Side-chain swaps in a minibinder against a viral thymidine kinase

The target is thymidine kinase from Mimiviridae sp. ChoanoV1.

Target sequence: MDCGKINIIIGCMFSGKSTEIIRLIKRYSQINKYKLLLINHKSDSRYGNNVISSHDKVQLDCHSLEQLNDIKEKNIYKSSNVIFIEEGQFFKDLFQFVTEAADNDNKIVYVAGLDGDYKRNEFGDICKLIPHAEEIVKLKAICSKCNDGTEANFTKRIIDNCSIELVGSKESYIPVCRKHYNEKNK

Starting binder sequence: SQEARNRMEMILHDAFFKYTLKGKLDKAEEVLQYFKKNYADSSPLGRKYYAEIKETPEWVREQRRKNQ

Computed backbone of the complex, before any changes:
């Protein structure tokens, strides 16, 4: 019997975590034995709130949840063997769900999320999963203030918000290097 | 400015994948077309990001057809 696995994809905002999730989905989808489940958090309002209304027909369909445990009784969870969790830092039951899914139900789990908030404090259960993971990848963004390709590891809250109708919300954060994280806001 | 342009490129690139992962494919397509028109050849970052997003919507639609 194959064992479960836990893989963690962390990094600041704009580091490409969602890009990496799509890349992994594309790769697993090429292999028939993998049945994929994708989970997003309902409270992620940056791109609008989602309400799950699914006919349970498409393996790539996202399920917007407030609590991860709600998926365990559904057929899609039981039939899936690879689970992708977006915005893991928002799920209060992240640690319990992921460890049970991998340890008890032999799922391959990918958790994408913010390891730290904009103050660089630990965010949710993400860091609690580190000792339980087979792999941890920390992705980096490009520093918004350097503009020369310098990598960014930190999420900085800014006063001068950017509003784009297509995105549906104001963007209050930029990715920055350590130098620009420590620079005073204007 | 270049800083403002790069910031828009980052925001739109992130939004594209977030909409895709939430299953909002019509919105993802709107973001793609707006990016193509305004940023696809505007900077090295814009060219890189456009290359990453331009093929994704068709791939997702194809996968959904195969799984039904």
């Amino acid at each position: 019997m194959d064992c479960g696995k836990i893989n963690i994809i962390i990094g600041c905002m704009f580091s490409g975590k969602s890009t990496e999730i799509i890349r992994l989905i594309k790769r697993y989808s090429q292999i028939n034995k993998y049945k994929l489940l994708l989970i997003n958090h309902k409270s992620d309002s940056r791109y609008g709130n989602n309400v799950i209304s699914s006919h349970d027909k498409v393996q790539l369909d996202c399920h917007s949840l407030e609590q991860l445990n709600d998926i365990k009784e559904k057929n899609i969870y039981k039939s899936s063997n690879v689970i992708f969790i977006e915005e893991g830092q928002f799920f209060k039951d992240l640690f319990q769900f992921v460890t049970e899914a991998a340890d008890n139900d032999n799922k391959i789990v990918y958790v994408a999320g913010l390891d730290g908030d904009y103050k660089r404090n630990e965010f949710g259960d993400i860091c609690k999963l580190i000792p339980h993971a087979e792999e941890i990848v920390k992705l980096k963004a490009i520093c918004s203030k350097c503009n020369d390709g310098t990598e960014a590891n930190f999420t900085k809250r800014i006063i001068d918000n950017c509003s784009i109708e297509l995105v549906g919300s104001k963007e209050s954060y930029i990715p920055v290097c350590r130098k620009h994280y420590n620079e005073k806001n204007k | 400015s270049q800083e403002a342009r790069n910031r828009m490129e980052m925001i739109l690139h992130d939004a594209f994948f977030k909409y895709t992962l939430k299953g909002k494919l019509d919105k993802a397509e709107e973001v793609l077309q707006y990016f193509k028109k305004n940023y696809a050849d505007s900077s090295p970052l814009g060219r890189k990001y456009y290359a990453e997003i331009k093929e994704t919507p068709e791939w997702v639609r194809e996968q959904r057809r195969k799984n039904q």

All structures and binding outcomes here are computed predictions, and none has been tested by experiment.

1. The first step is p.Leu21Ile, and its predicted effect is favorable for binding. In the binder's first helix, Leu21 lies against the target's Ser18, Ile21, Ile22, Leu38 and Glu86. Isoleucine keeps these neighbors and adds target Cys62, while binder Trp59 gains contact with target Ser29. Both side chains are hydrophobic and equal in size, so the gain probably comes from shape. This variant becomes the current lead.

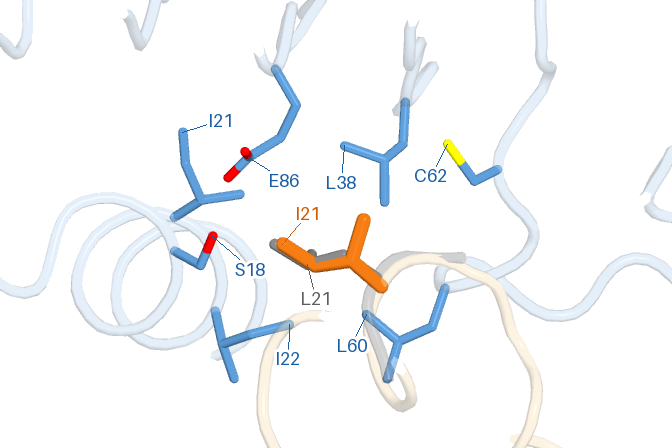
The p.Leu21Ile swap beside target Ile21, Ile22, Leu38 and Cys62, with the old side chain gray, the new one orange and target residues blue. The close-ups each come from a single predicted structure, whose polar contacts are dashed; a bond that most other predictions lack is treated as absent in the text.

2. The swap p.Lys24Tyr is flagged as probably making no difference to predicted affinity. Binder Lys24, in the loop after the first helix, only grazes target Tyr47, Gly48 and Asn49, whereas tyrosine rests against target Val51 and Asp56. Other contacts come and go, including a lost hydrogen bond from binder Arg7 to the target's Glu171 backbone, and these may cancel out. The current lead stands.

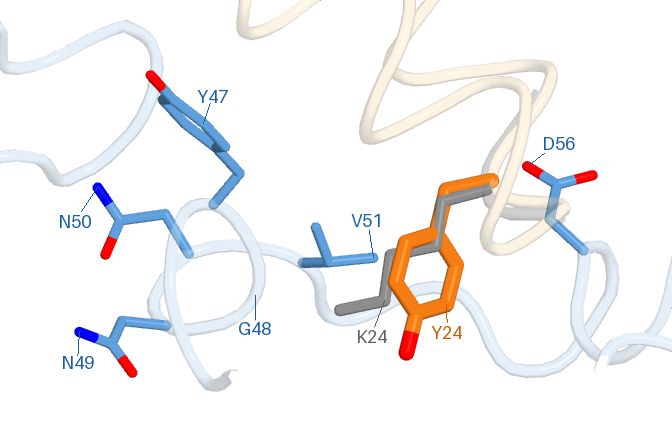
The p.Lys24Tyr swap with target Tyr47, Gly48, Asn49, Val51 and Asp56.

3. Judged against the current lead, p.Gln2Met + p.Arg7Lys + p.Lys18Glu + p.Gly23Ala confers greatly diminished predicted binding. The variant cannot be placed reliably on the target. In the lead, binder Arg7 hydrogen-bonds to the backbone of target Asp160 and Glu171, and binder Lys18 forms salt bridges with target Glu86 and Glu87. Glutamate could be repelled there, though any of the swaps may be responsible. All are dropped.

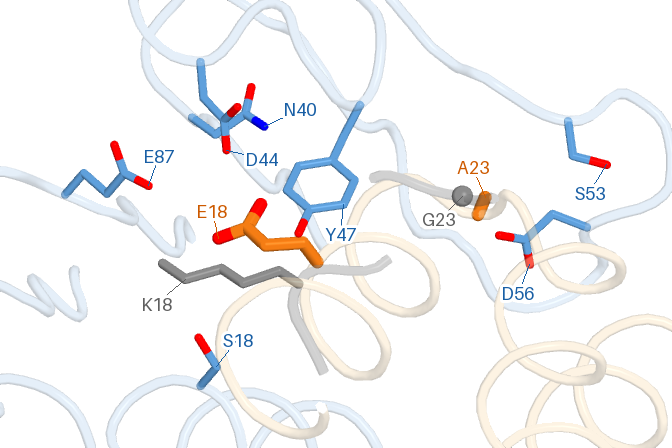
The p.Lys18Glu and p.Gly23Ala swaps with target Ser18, Asp44, Tyr47, Asp56 and Glu87.

4. Within the binder, p.Lys27Asp + p.Arg64Gln decreases predicted affinity. Position 27, in the second helix, loses its faint touch on target Leu166, while Gln64, in the third, meets target Val58 as arginine did. Binder Met10 also parts from target Phe14. These modest shifts do not clearly explain the decline, and the pair is set aside.

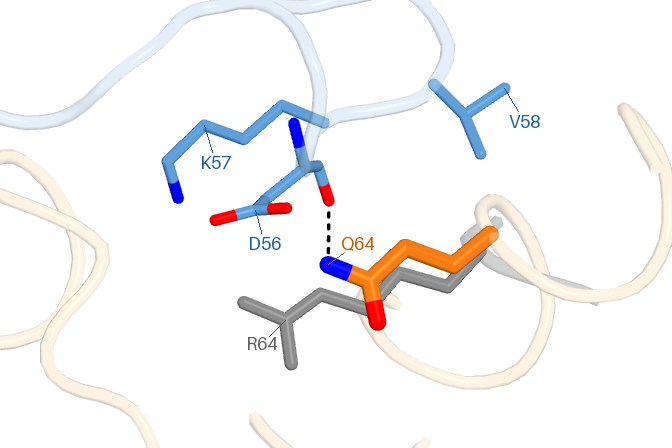
The p.Arg64Gln swap with target Asp56, Lys57 and Val58.

5. For p.Lys18Asp + p.Thr20Ile, the computed effect is favorable for binding. Binder Lys18 pairs with target Glu86 and Glu87 but sits near the like-charged Arg46. Aspartate gives up those pairings for a salt bridge with Arg46. It lies close to the target's acidic Asp44, which binder Lys22 now engages. Binder Ile20 settles against target Ile22, which threonine hardly reached. Either the rearranged charges or the added hydrophobic contact could account for the gain, and both swaps enter the current lead.

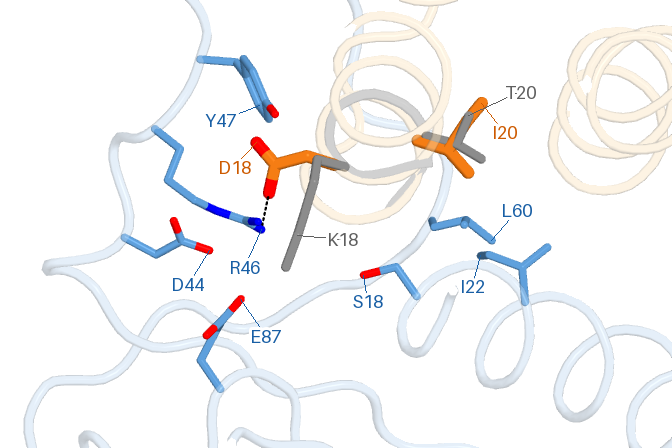
The p.Lys18Asp and p.Thr20Ile swaps with target Ile22, Asp44, Arg46, Tyr47 and Glu87.

6. The swap p.Thr56Lys raises a flag for a large predicted loss of affinity. Thr56, in the binder's third helix, hydrogen-bonds to target Lys26, and with lysine in its place no dependable complex emerges. The likely reason is that a long, positive side chain removes that bond and confronts another positive charge. Threonine is retained.

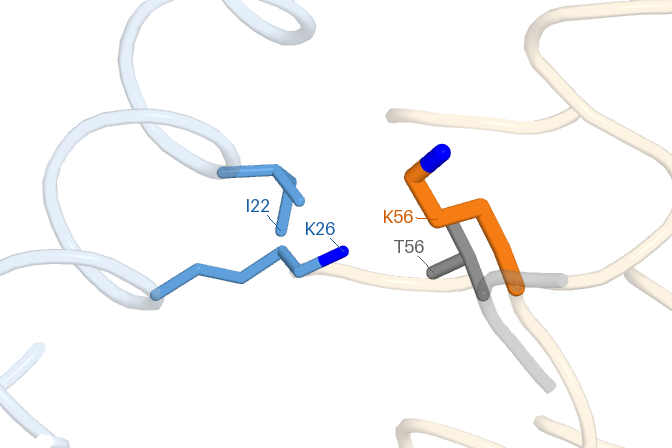
The p.Thr56Lys swap with target Ile22 and Lys26.

7. Relative to the current lead, p.Glu3Pro + p.Phe17Gly + p.Leu45Phe + p.Tyr49Phe confers diminished binding in the model. In the binder's first helix, Pro3 forfeits the salt bridge to target Lys145, and Gly17 removes the ring covering target Ser18, Thr19 and Ile22. Proline and glycine also tend to destabilize helices. In the third helix, Phe45 gains contact with target Ile142 and Gly149, while position 49 loses a marginal touch on target Phe14. The losses appear to dominate, and nothing is kept.

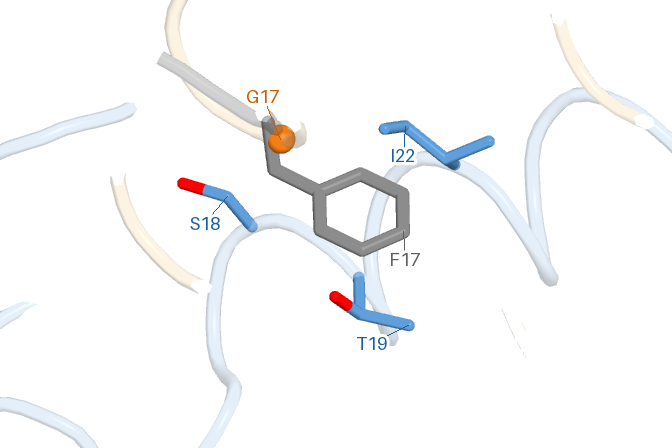
The p.Phe17Gly swap with target Ser18, Thr19 and Ile22.

8. The change p.Arg7Glu + p.Asp18Leu + p.Tyr19Val + p.Asp26Pro sharply decreases the binder's expected affinity. No trustworthy bound arrangement is found. The swaps remove binder Arg7's hydrogen bonds to the target backbone, Asp18's salt bridge with target Arg46, and Tyr19's ring against target Tyr47. Proline also enters the second helix, where aspartate only brushed target Ser53. The causes cannot be separated, and the variant is discarded.

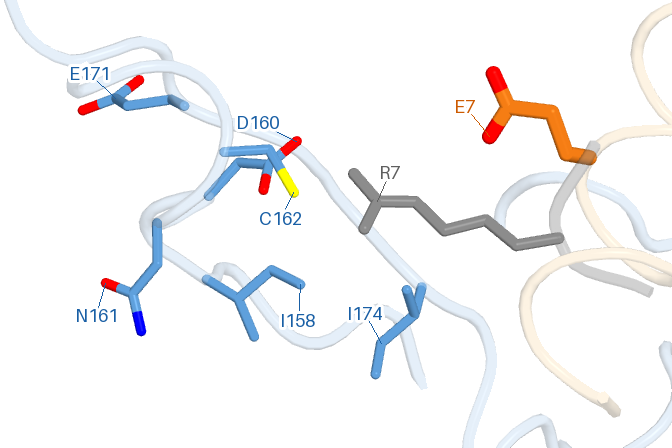
The p.Arg7Glu swap with target Asp160, Cys162, Glu171 and Ile174.

9. With p.Ile11Glu + p.Lys22Tyr + p.Gly23Tyr + p.Trp59Tyr, the predicted effect is strongly unfavorable for binding. The binder's position on the target becomes uncertain. Glu11 puts a charge where isoleucine met the target's nonpolar Phe14, Cys162 and Ile164, and Tyr22 cannot form lysine's salt bridge with target Asp44. Tyr23 adds bulk to the loop near target Val58, while Tyr59 shrinks the ring beside target Ile25, Lys26 and Leu60. Each is a plausible liability, and none is carried forward.

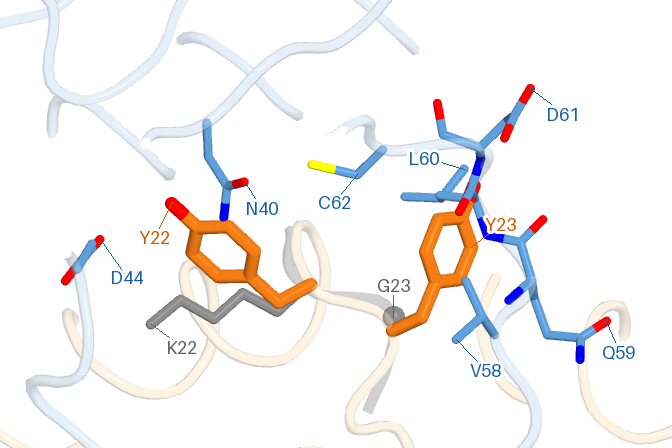
The p.Lys22Tyr and p.Gly23Tyr swaps laid onto the earlier design's pose, with target Asp44, Val58, Gln59 and Leu60.

10. The pair p.Met10Leu + p.Arg64Leu is flagged for a steep fall in modelled affinity. Binder Leu10 meets target Phe14 and Pro175 as methionine did, but Leu64 loses arginine's hydrogen bonds to target Gln59 and the Lys57 backbone. Binder Asp14 also loses its salt bridge to target Arg46 and its hydrogen bond to Tyr47. These polar losses may explain the fall, although neither swap is isolated. The current lead is unchanged.

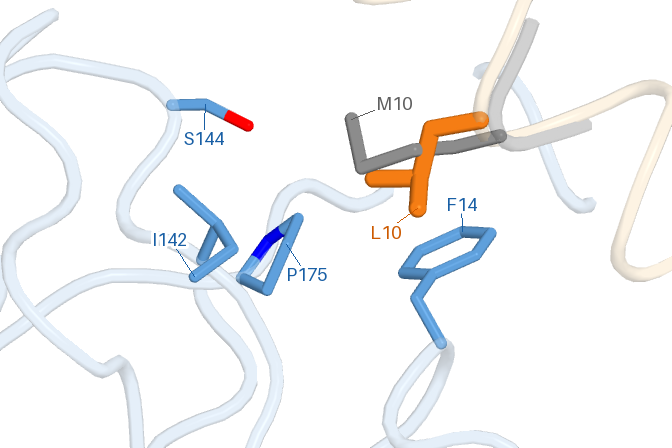
The p.Met10Leu swap with target Phe14, Ile142, Ser144 and Pro175.

11. Compared with the current lead, p.Glu30Thr + p.Val31Met confers much weaker predicted binding. Both positions lie in the binder's second helix, against target Leu166. Met31 keeps that contact, the shorter Thr30 nearly loses it, and binder Lys27 no longer hydrogen-bonds to the Leu166 backbone. The helix may sit less well here, but the contacts scarcely explain so large a decline. Neither swap is adopted.

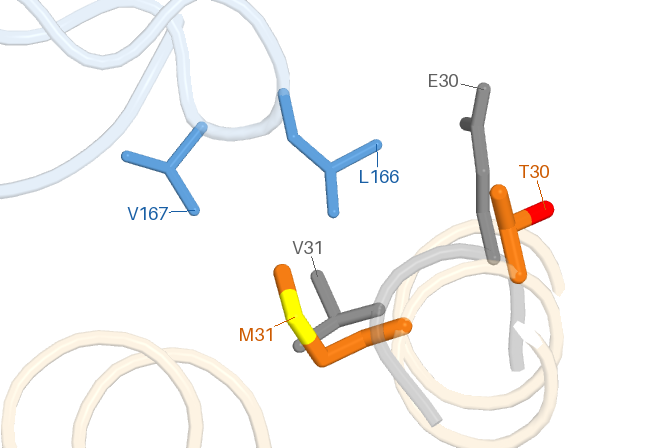
The p.Glu30Thr and p.Val31Met swaps with target Leu166 and Val167.

12. In the binder, p.Asn6Tyr + p.Tyr19Phe + p.Lys24Tyr + p.Ile53Met increases predicted affinity. Tyr6 firms up a faint contact with target Asn147. Phe19 gives up a hydrogen bond to the target's Val167 backbone but nestles among Tyr47, Gly48, Ile52 and Val167. Tyr24 lies against target Ile52, Asp56 and Lys57, and binder Gly23 gains a backbone hydrogen bond with target Val58. Position 53 has no stable target contact before or after. Broader aromatic packing is a plausible cause, but Tyr24 alone was neutral in step 2, so it may need this context or contribute little. All four swaps join the current lead.

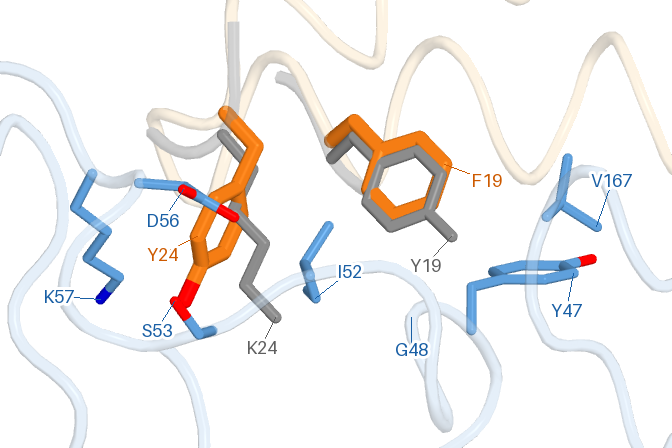
The p.Tyr19Phe and p.Lys24Tyr swaps with target Tyr47, Gly48, Ile52, Asp56, Lys57 and Val167.

13. For p.Asp14Phe + p.Asp18Phe, the modelled effect is very unfavorable for binding. The prediction no longer settles on a credible complex. Both binder aspartates form salt bridges with target Arg46, and Asp14 also hydrogen-bonds to target Tyr47. Phenylalanine can do neither, and its bulk probably crowds this polar site. The aspartates stay.

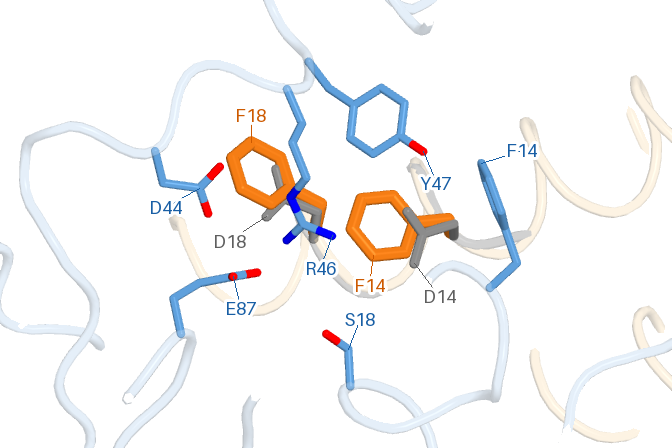
The p.Asp14Phe and p.Asp18Phe swaps laid onto the earlier design's pose, with target Phe14, Asp44, Arg46 and Tyr47.

14. The set p.His13Asn + p.Phe17Tyr + p.Ile21Leu + p.Arg64Met is flagged for a predicted loss of affinity. Binder Asn13 hardly reaches target Thr19, which histidine lay against, and binder Glu52 loses contact there too. Tyr17, Leu21 and Met64 keep their predecessors' target neighbors. Reversing the favorable swap of step 1 may contribute, as may the thinner cover over Thr19. The current lead holds.

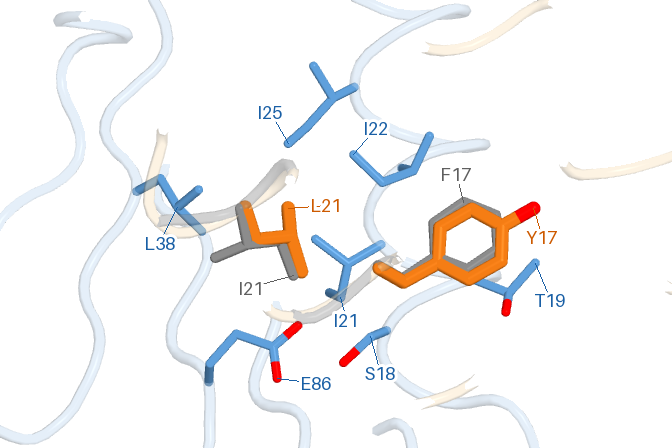
The p.Phe17Tyr and p.Ile21Leu swaps with target Ser18, Thr19, Ile21, Ile22 and Leu38.

15. Measured against the current lead, p.Phe19Ala + p.Gln63Arg confers greatly diminished predicted binding. Alanine vacates the space that binder Phe19 filled among target Tyr47, Gly48, Ile52 and Val167. Nearby, binder Asp14 loses its hydrogen bond to Tyr47, and Asp18 its salt bridge to target Arg46. Binder Arg63 adds a hydrogen bond to target Ser29, evidently without rescuing the variant. The missing ring is the likelier cause, and both swaps are dropped.

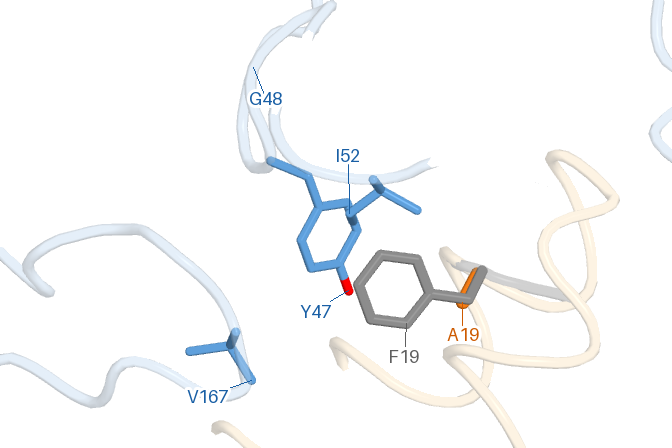
The p.Phe19Ala swap with target Tyr47, Gly48, Ile52 and Val167.

16. The change p.Leu45Ile + p.Arg64Tyr markedly decreases the binder's computed affinity. Locally, little happens: binder Ile45 loses a slight touch on target Ile142, and Tyr64 still meets target Val58. At the binder's amino end, however, Gln2 and Tyr6 lose their contacts with target Asn147, and Glu3 its packing against Lys145. This suggests a shift in how the binder sits, though its origin is unclear. The pair is not kept.

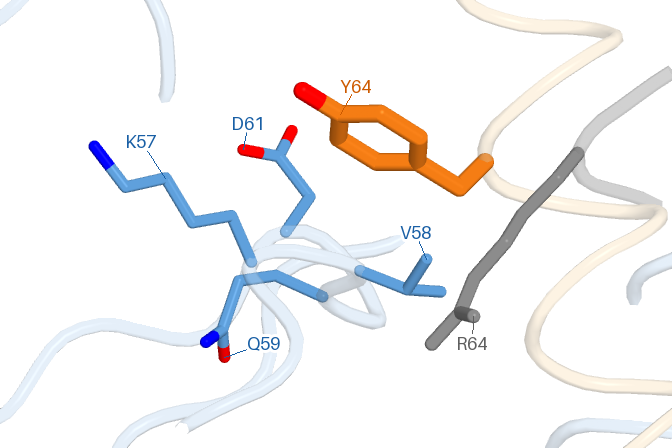
The p.Arg64Tyr swap with target Lys57, Val58, Gln59 and Asp61.

17. With p.Tyr6Asn + p.Asp14Glu + p.Phe19Tyr + p.Tyr24Lys, the predicted effect is strongly unfavorable for binding. Binder Glu14 keeps aspartate's partners and adds a hydrogen bond to the target's Phe14 backbone, while Asn6 and Tyr19 bond to target Asn147 and the Leu166 backbone, respectively. Yet positions 19 and 24 both withdraw from target Ile52, and binder Ile11 leaves target Ile164. The new hydrogen bonds seem not to repay the lost packing, although the longer Glu14 may itself be costly. The variant is set aside.

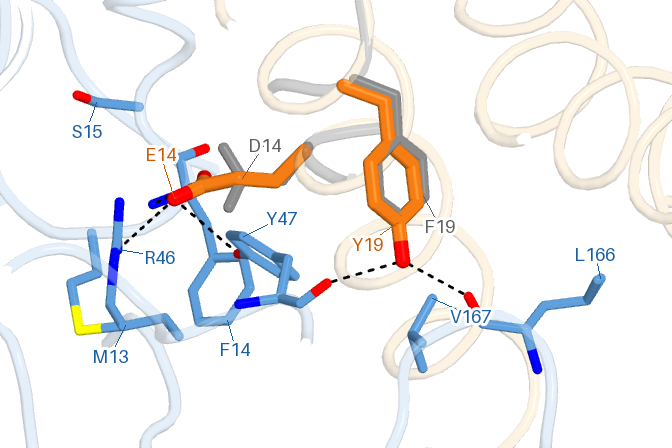
The p.Asp14Glu and p.Phe19Tyr swaps with target Phe14, Arg46, Tyr47, Leu166 and Val167.

The best design is that of step 12, which carries p.Asn6Tyr + p.Lys18Asp + p.Tyr19Phe + p.Thr20Ile + p.Leu21Ile + p.Lys24Tyr + p.Ile53Met. It is predicted to bind far better than the starting design, through a confidently modelled interface.

Final binder sequence: SQEARYRMEMILHDAFFDFIIKGYLDKAEEVLQYFKKNYADSSPLGRKYYAEMKETPEWVREQRRKNQ

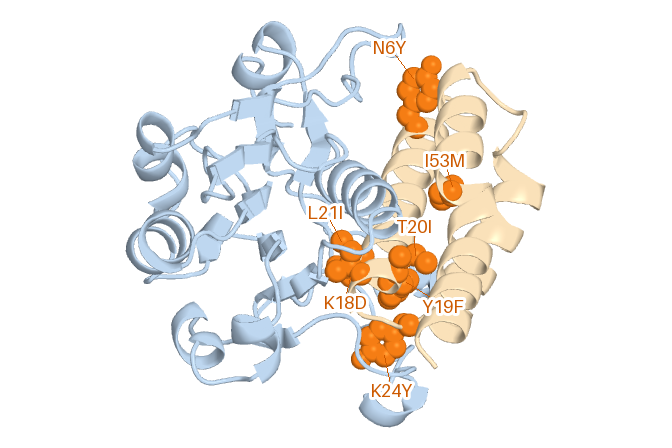
The final complex, with the target pale blue, the binder pale orange and the side chains that differ from the start as orange spheres.

The predictions favor a binder whose first helix carries most of the interface, matching nonpolar and charged patches in turn. Hydrophobic Met10 and Ile11 cover target Phe14, while Phe17, Ile20 and Ile21 gather around target Ile22, with isoleucine preferred to leucine at 21. Short acidic side chains at binder positions 14 and 18 pair with target Arg46, and Lys22 answers target Asp44. An aromatic ring at 19, phenylalanine in the best design, fills the space between target Tyr47, Ile52 and Val167, with Tyr24 also reaching Ile52.

At the edges, the favored design keeps binder Glu3 beside target Lys145, Lys27 and Glu30 against target Leu166, and the small polar Thr56 and large aromatic Trp59 at target Lys26. The predictions argue against lysine at binder position 56. Less directly, since these swaps come in groups, they disfavor a charge at 11, hydrophobic replacements for the two aspartates, small side chains at 17 or 19, and replacement of Arg64.